Biochemist: What are the two sequences?

Structural biologist: The target is 4-phosphopantetheinyl transferase from Tetrasphaera, or possibly one domain of it: MRIVVLGATPQGSGVALVRDALASPVARVTRLCPRCGSSRHGPVIATGVTPRHWVSVSHSPQATVVVLDTAGPVGVDIEPLDRADAAVLGQWTATEAALKATGRGLADDPDSVRLLEGDWAGDCLLEVPGPATPYRVRVTRVDVAGHAARVAQLIPALGAGRHTPRSG

The starting binder is a nanobody, numbered sequentially rather than by an antibody scheme: QVQLVESGGGLVQAEGSLRLSCLVSGDDIGNFPGGWYRQAPGKQREFVARISSSGRTRYADSVRGRFTISKDNSKKTLYLQMGSLQPEDTAVYYCRLETTETYWGQGTQVTVSS

Backbone model:
Amino acid sequence: MRIVVLGATPQGSGVALVRDALASPVARVTRLCPRCGSSRHGPVIATGVTPRHWVSVSHSPQATVVVLDTAGPVGVDIEPLDRADAAVLGQWTATEAALKATGRGLADDPDSVRLLEGDWAGDCLLEVPGPATPYRVRVTRVDVAGHAARVAQLIPALGAGRHTPRSG
Amino acid sequence: QVQLVESGGGLVQAEGSLRLSCLVSGDDIGNFPGGWYRQAPGKQREFVARISSSGRTRYADSVRGRFTISKDNSKKTLYLQMGSLQPEDTAVYYCRLETTETYWGQGTQVTVSS
């Protein structure tokens, strides 16, 4: 897993930032909406690069985080530490990162995300509802000055993580 | 203490629009993340939209592209702009605020006629 922490970046810069971080002339970096197939919105994806990279980007007014990994799906979320409780923002960012890492494109109820191990203020293991079996997501705290920041990595389900999903 | 009061609900025809408001009163809680949920009769409460303290948004798939969450910190108000309303959007809508505690409003009824 590779984590790139930057200062303020322009709105909509996620594609360019991922392209720069990959530094690959063959990589195709775009947005892809999982609902409608549009490239004008949706999560940033990277294709045409070997090994395969999973990517996630989160922006605030003062900071941007780019995450890349070759082991599996990832998510990242950051929030400024304004006047909100750090524990509230820890749970918020962990939940958002975990939902992004599941890659389903669903806006699942954030309250359906369960804490299995650890705590919201630090590193934790989360359970996210899935279509057949729950997703397990490892969440780590990232040091970003003046922010709550969390990175999530999808863990293959025990016994099920040895298979790629197939129709039928 | 903090209180949340929703307003702006009502009866509207399909394809119509409504704007819900959630006034935050009581103690000054600053710039906190918030959201909207809804509950149709006989169904569980479901997520609609949330907005972070930095202004980033997330939507339920069923409302993405039709609804817009926003907030005005100076007015201590959370908004839900609802467009292209359909009968399945009929529900009681609740605002939610996250601080050191979770606060819920009393709800406002939205009814969309066919």

Biochemist: Where does it sit?

Structural biologist: On a largely acidic surface. The target presents Asp77 and Glu79 on a strand, Trp92 and Glu96 on a helix, and loops around Arg83 and Asp109. All the structures and outcomes here are computed predictions, not measurements.

Biochemist: What does R56V do in CDR2?

Structural biologist: It ranks worse than the start. The binder's Arg56 forms salt bridges with the target's Asp77 and Glu79, and hydrogen bonds to Ser58 and the backbone of His59 and Ile78. Valine can offer none of these, but the complex is too uncertain to show what happens instead. Arginine stays.

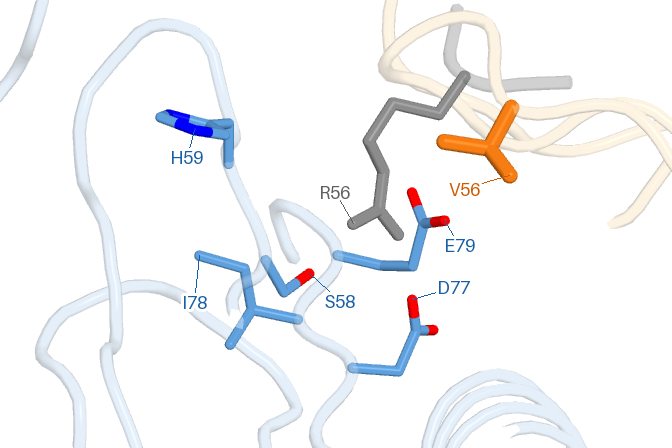
R56V beside the target's Ser58, His59, Asp77, Ile78 and Glu79, with the old side chain gray, the new one orange and target residues blue. Throughout, dashed lines are the polar contacts of just the one model drawn; only those that persist from model to model count as bonds in the text.

Biochemist: And E98F, in CDR3?

Structural biologist: Predicted binding is improved, and this becomes the working design. Both side chains lie against the target's Trp92. A phenyl ring is probably a better partner for that indole than a carboxylate, which is costly to shield from water.

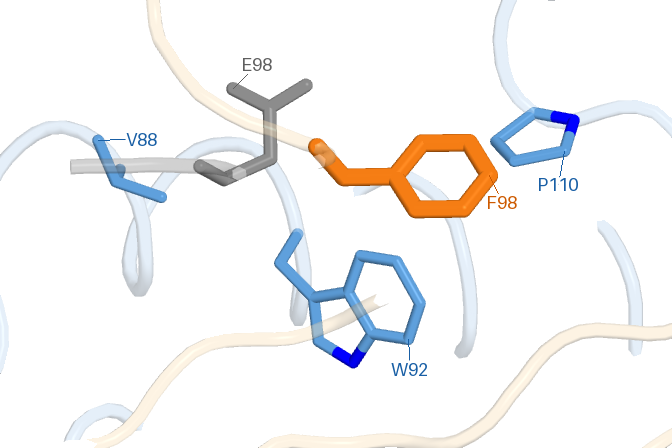
E98F with the target's Val88, Trp92 and Pro110.

Biochemist: What if that design takes R56S?

Structural biologist: Predicted binding is essentially unchanged, so the working design keeps arginine. Serine gives up the salt bridges and backbone hydrogen bonds, forming nothing lasting in their place. Those contacts therefore seem dispensable, at least with Phe98 present, and their loss alone may not explain the valine result.

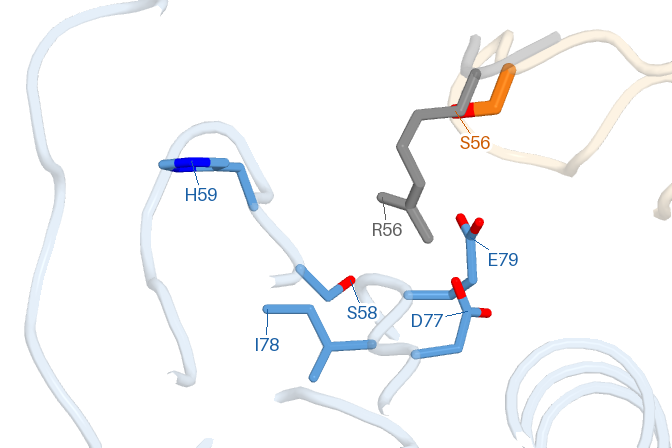
R56S near the target's His59, Asp77, Ile78 and Glu79.

Biochemist: How does S53D fare, also in CDR2?

Structural biologist: It ranks far worse and is dropped. The binder's Ser53 hydrogen bonds to the target's Glu79, so aspartate would put one negative charge beside another. Repulsion is plausible, though there is no reliable pose to confirm it.

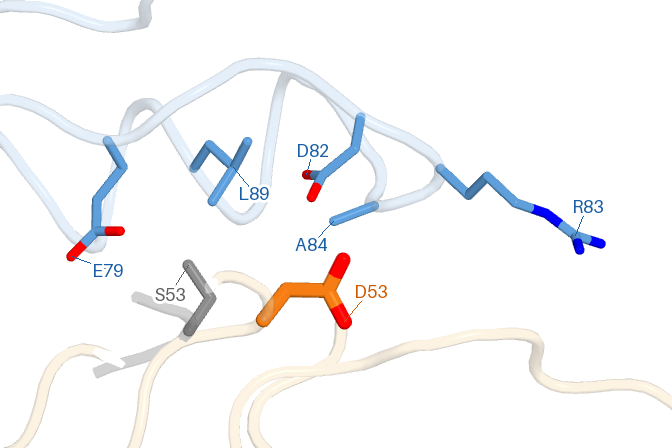
S53D with the target's Glu79, Asp82 and Arg83.

Biochemist: What about F32Y, in CDR1?

Structural biologist: Computed binding goes up sharply, and the change joins Phe98 in the working design. The binder's Phe32 has by now no stable contact with the target. Tyrosine settles against the target's Ala84, Asp85 and Val88 and hydrogen bonds to the backbone of Asp85. Farther away, the binder's Tyr37, Phe47 and Arg50 gain contacts along the target's loop from Leu106 to Asp109, so the benefit may reflect how the whole nanobody sits.

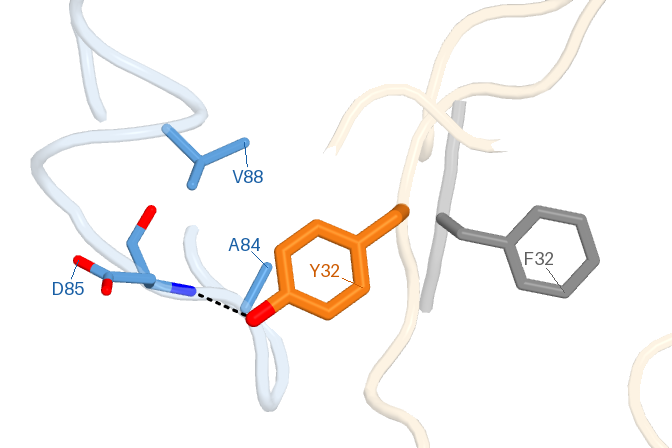
F32Y beside the target's Ala84, Asp85 and Val88.

Biochemist: Back at position 56, what does R56K give?

Structural biologist: It ranks better, and lysine is carried forward. It retains the salt bridge to the target's Glu79 and the backbone bonds to His59 and Ile78, but loses Asp77. The binder's Ser52 and Arg58 gain packing on the target's Glu79 and Leu99, respectively, while Tyr37 and Arg50 lose loop contacts. Lysine's smaller charged tip may fit more easily, but the contacts offer no clear explanation.

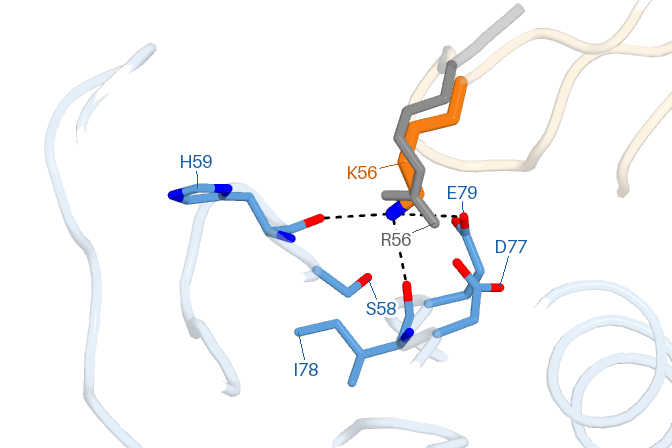
R56K with the target's His59, Asp77, Ile78 and Glu79.

Biochemist: Does F98Y make a difference?

Structural biologist: The ranking hardly moves, and phenylalanine stays. Either ring rests on the target's Trp92, and the added hydroxyl finds no partner. The ring seems to be what matters.

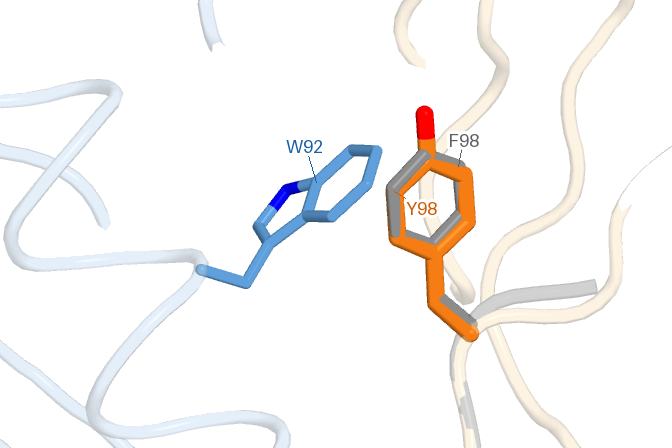
F98Y against the target's Trp92.

Biochemist: What happens on reversing the CDR1 change with Y32F?

Structural biologist: Predicted binding is about the same, and the working design keeps tyrosine. Phenylalanine still touches the target's Ala84 but loses Asp85 and Val88, hydrogen bond included. With Lys56 present, then, the hydroxyl appears unnecessary, which cautions against crediting the earlier large gain to that bond alone.

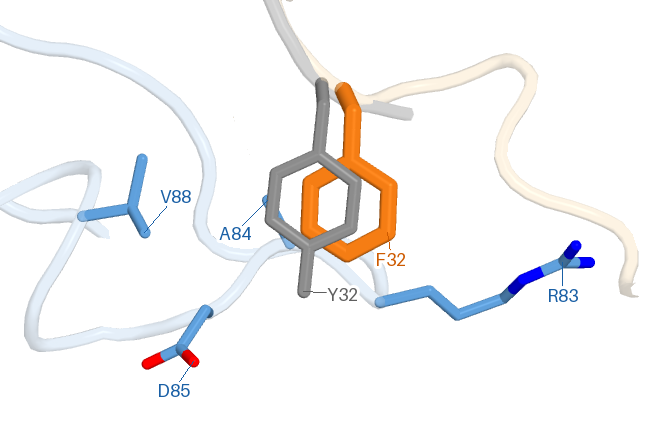
Y32F beside the target's Arg83, Ala84, Asp85 and Val88.

Biochemist: And G30E, in the same loop?

Structural biologist: Computed binding goes down, so glycine remains. It only grazes the target's Asp82 and Arg83, and glutamate brushes Arg83 without forming a salt bridge. Meanwhile the binder's Asn31 loses its hold on Asp82, and Tyr32 comes off Ala84. The loop may need glycine's flexibility, or the new charge may sit poorly near Asp82.

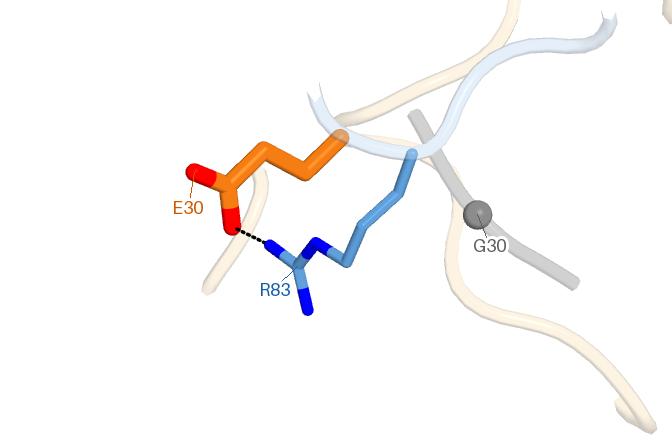
G30E near the target's Arg83, with the old binder laid onto the new pose.

Biochemist: How about S54T, in CDR2?

Structural biologist: It ranks about level and is not adopted. Like serine, threonine hydrogen bonds to the target's Glu79 through both backbone and hydroxyl, and touches Pro80. It adds packing on Glu79, while CDR1 loses some contacts. There appears to be room for the methyl group, but no net benefit.

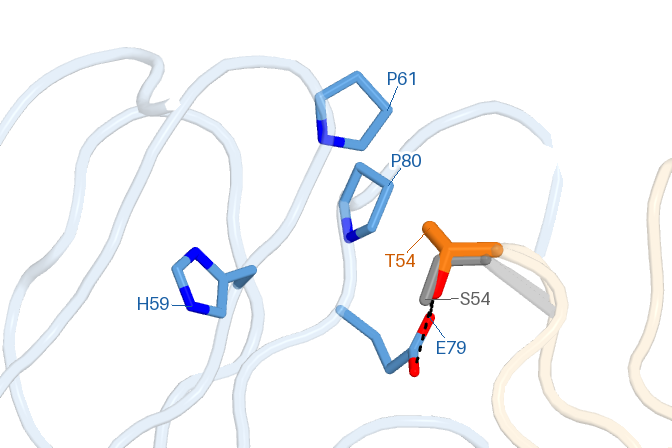
S54T with the target's His59, Pro61, Glu79 and Pro80.

Biochemist: What comes of T99G, in CDR3?

Structural biologist: Predicted binding is much as before, and threonine stays. Either residue only skims the target's Val88, so this side chain probably contributes little. The binder's Thr100 gains a contact with the target's Asp85, to no evident effect.

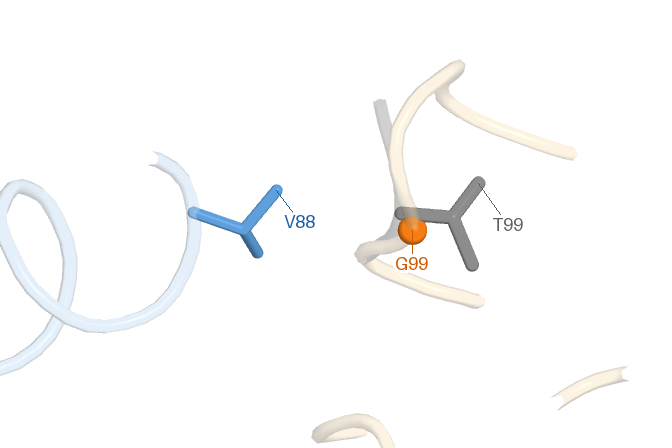
T99G near the target's Val88.

Biochemist: And S52T, in CDR2?

Structural biologist: Predicted binding is reduced, so serine is retained. Both residues hydrogen bond to the target's Glu79 and lie against it and Trp92. Elsewhere, the binder's Arg58 leaves the target's Leu99, while Tyr37 and Arg50 gain loop contacts. The extra methyl may nudge the pose in a tight spot, though the local contacts don't account for the drop.

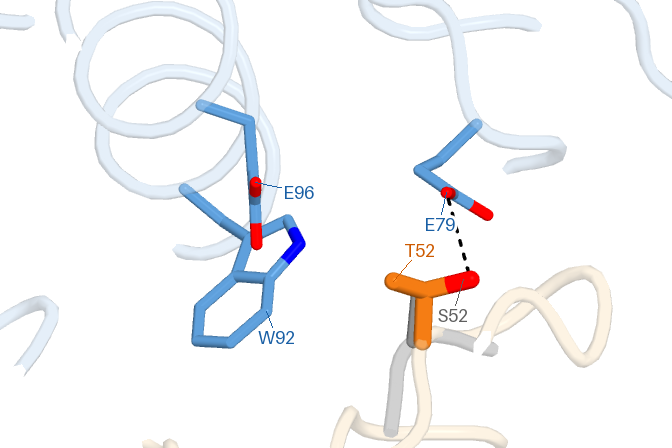
S52T with the target's Glu79, Trp92 and Glu96.

Biochemist: What does R58W do, farther along CDR2?

Structural biologist: It ranks worse and is set aside. The binder's Arg58 forms a salt bridge with the target's Glu96 and lies along Leu99 and Pro110. Tryptophan hydrogen bonds to Glu96 and touches Leu106 instead. A neutral, rigid ring is probably a poor substitute for a flexible chain that supplies both packing and positive charge.

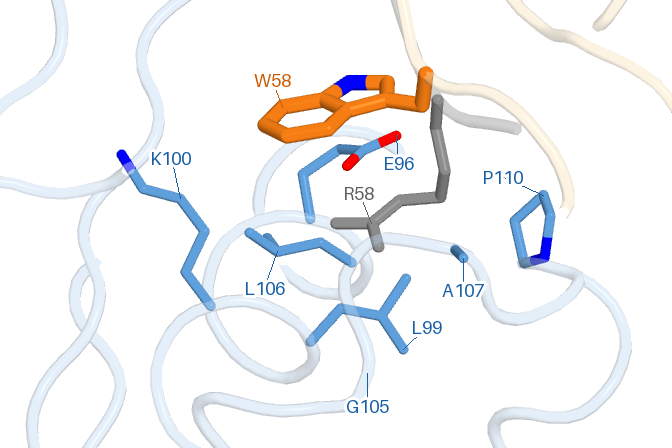
R58W among the target's Glu96, Leu99, Leu106 and Pro110.

Biochemist: What about S54P?

Structural biologist: Computed binding goes down steeply, and serine stays. Proline nestles against the target's Pro61, Glu79 and Pro80, but has neither a backbone NH nor a hydroxyl to donate to Glu79. Since threonine keeps those bonds and is tolerated, their loss is the likely cause, perhaps along with a stiffer loop. CDR1 also loses hydrogen bonds.

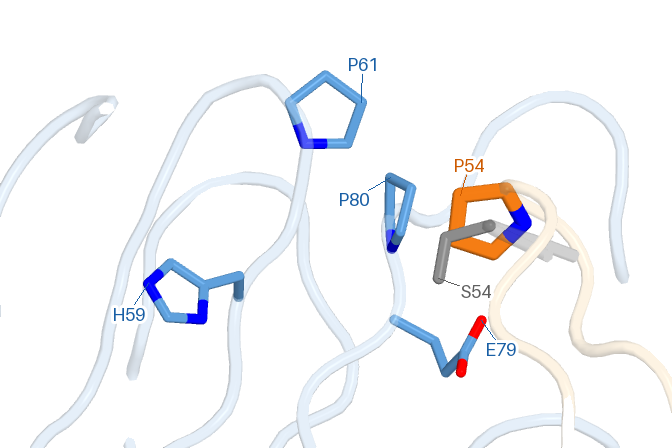
S54P beside the target's Pro61, Glu79 and Pro80.

Biochemist: And restoring the original CDR3 residue with F98E?

Structural biologist: That ranks worse, so phenylalanine remains. Glutamate loses the packing on the target's Trp92 and makes only glancing contact with Val88. Together with E98F and F98Y, this points to a preference for an aromatic ring here.

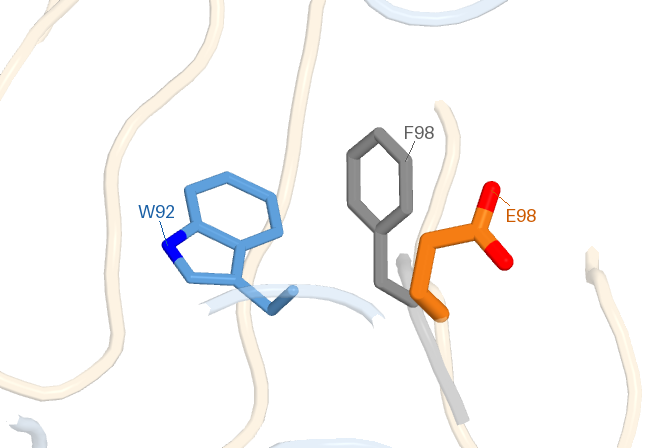
F98E beside the target's Trp92.

Biochemist: Which design is best overall?

Structural biologist: The one combining E98F, F32Y and R56K. It ranks far better than the start, and its interface is predicted with confidence: QVQLVESGGGLVQAEGSLRLSCLVSGDDIGNYPGGWYRQAPGKQREFVARISSSGKTRYADSVRGRFTISKDNSKKTLYLQMGSLQPEDTAVYYCRLFTTETYWGQGTQVTVSS

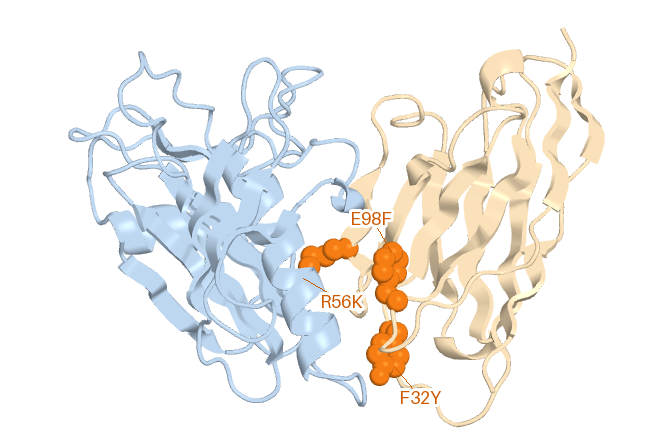
The whole final complex, with the target pale blue, the binder pale orange and side chains that differ from the start as orange spheres.

Biochemist: So what does this target want from a binder?

Structural biologist: The predictions favor an aromatic ring at binder position 98 against the target's Trp92, and another at 32 near Ala84, where tyrosine's advantage depends on context. Around the target's Glu79 they favor small hydrogen-bond donors: serine at 52, and serine or threonine at 54. Lysine is preferred at 56, although a charge there is not indispensable, and arginine at 58 suits the target's Glu96.

The binder's Asp28, Arg50, Asp61 and Arg96 also form modelled salt bridges, with the target's Arg83, Glu96, Arg35 and Asp111 respectively, but no design tests their importance. The changes to avoid, by these predictions, are acidic residues at 30, 53 or 98, threonine at 52, valine at 56, tryptophan at 58, and proline at 54, where the backbone hydrogen bond to Glu79 seems worth preserving.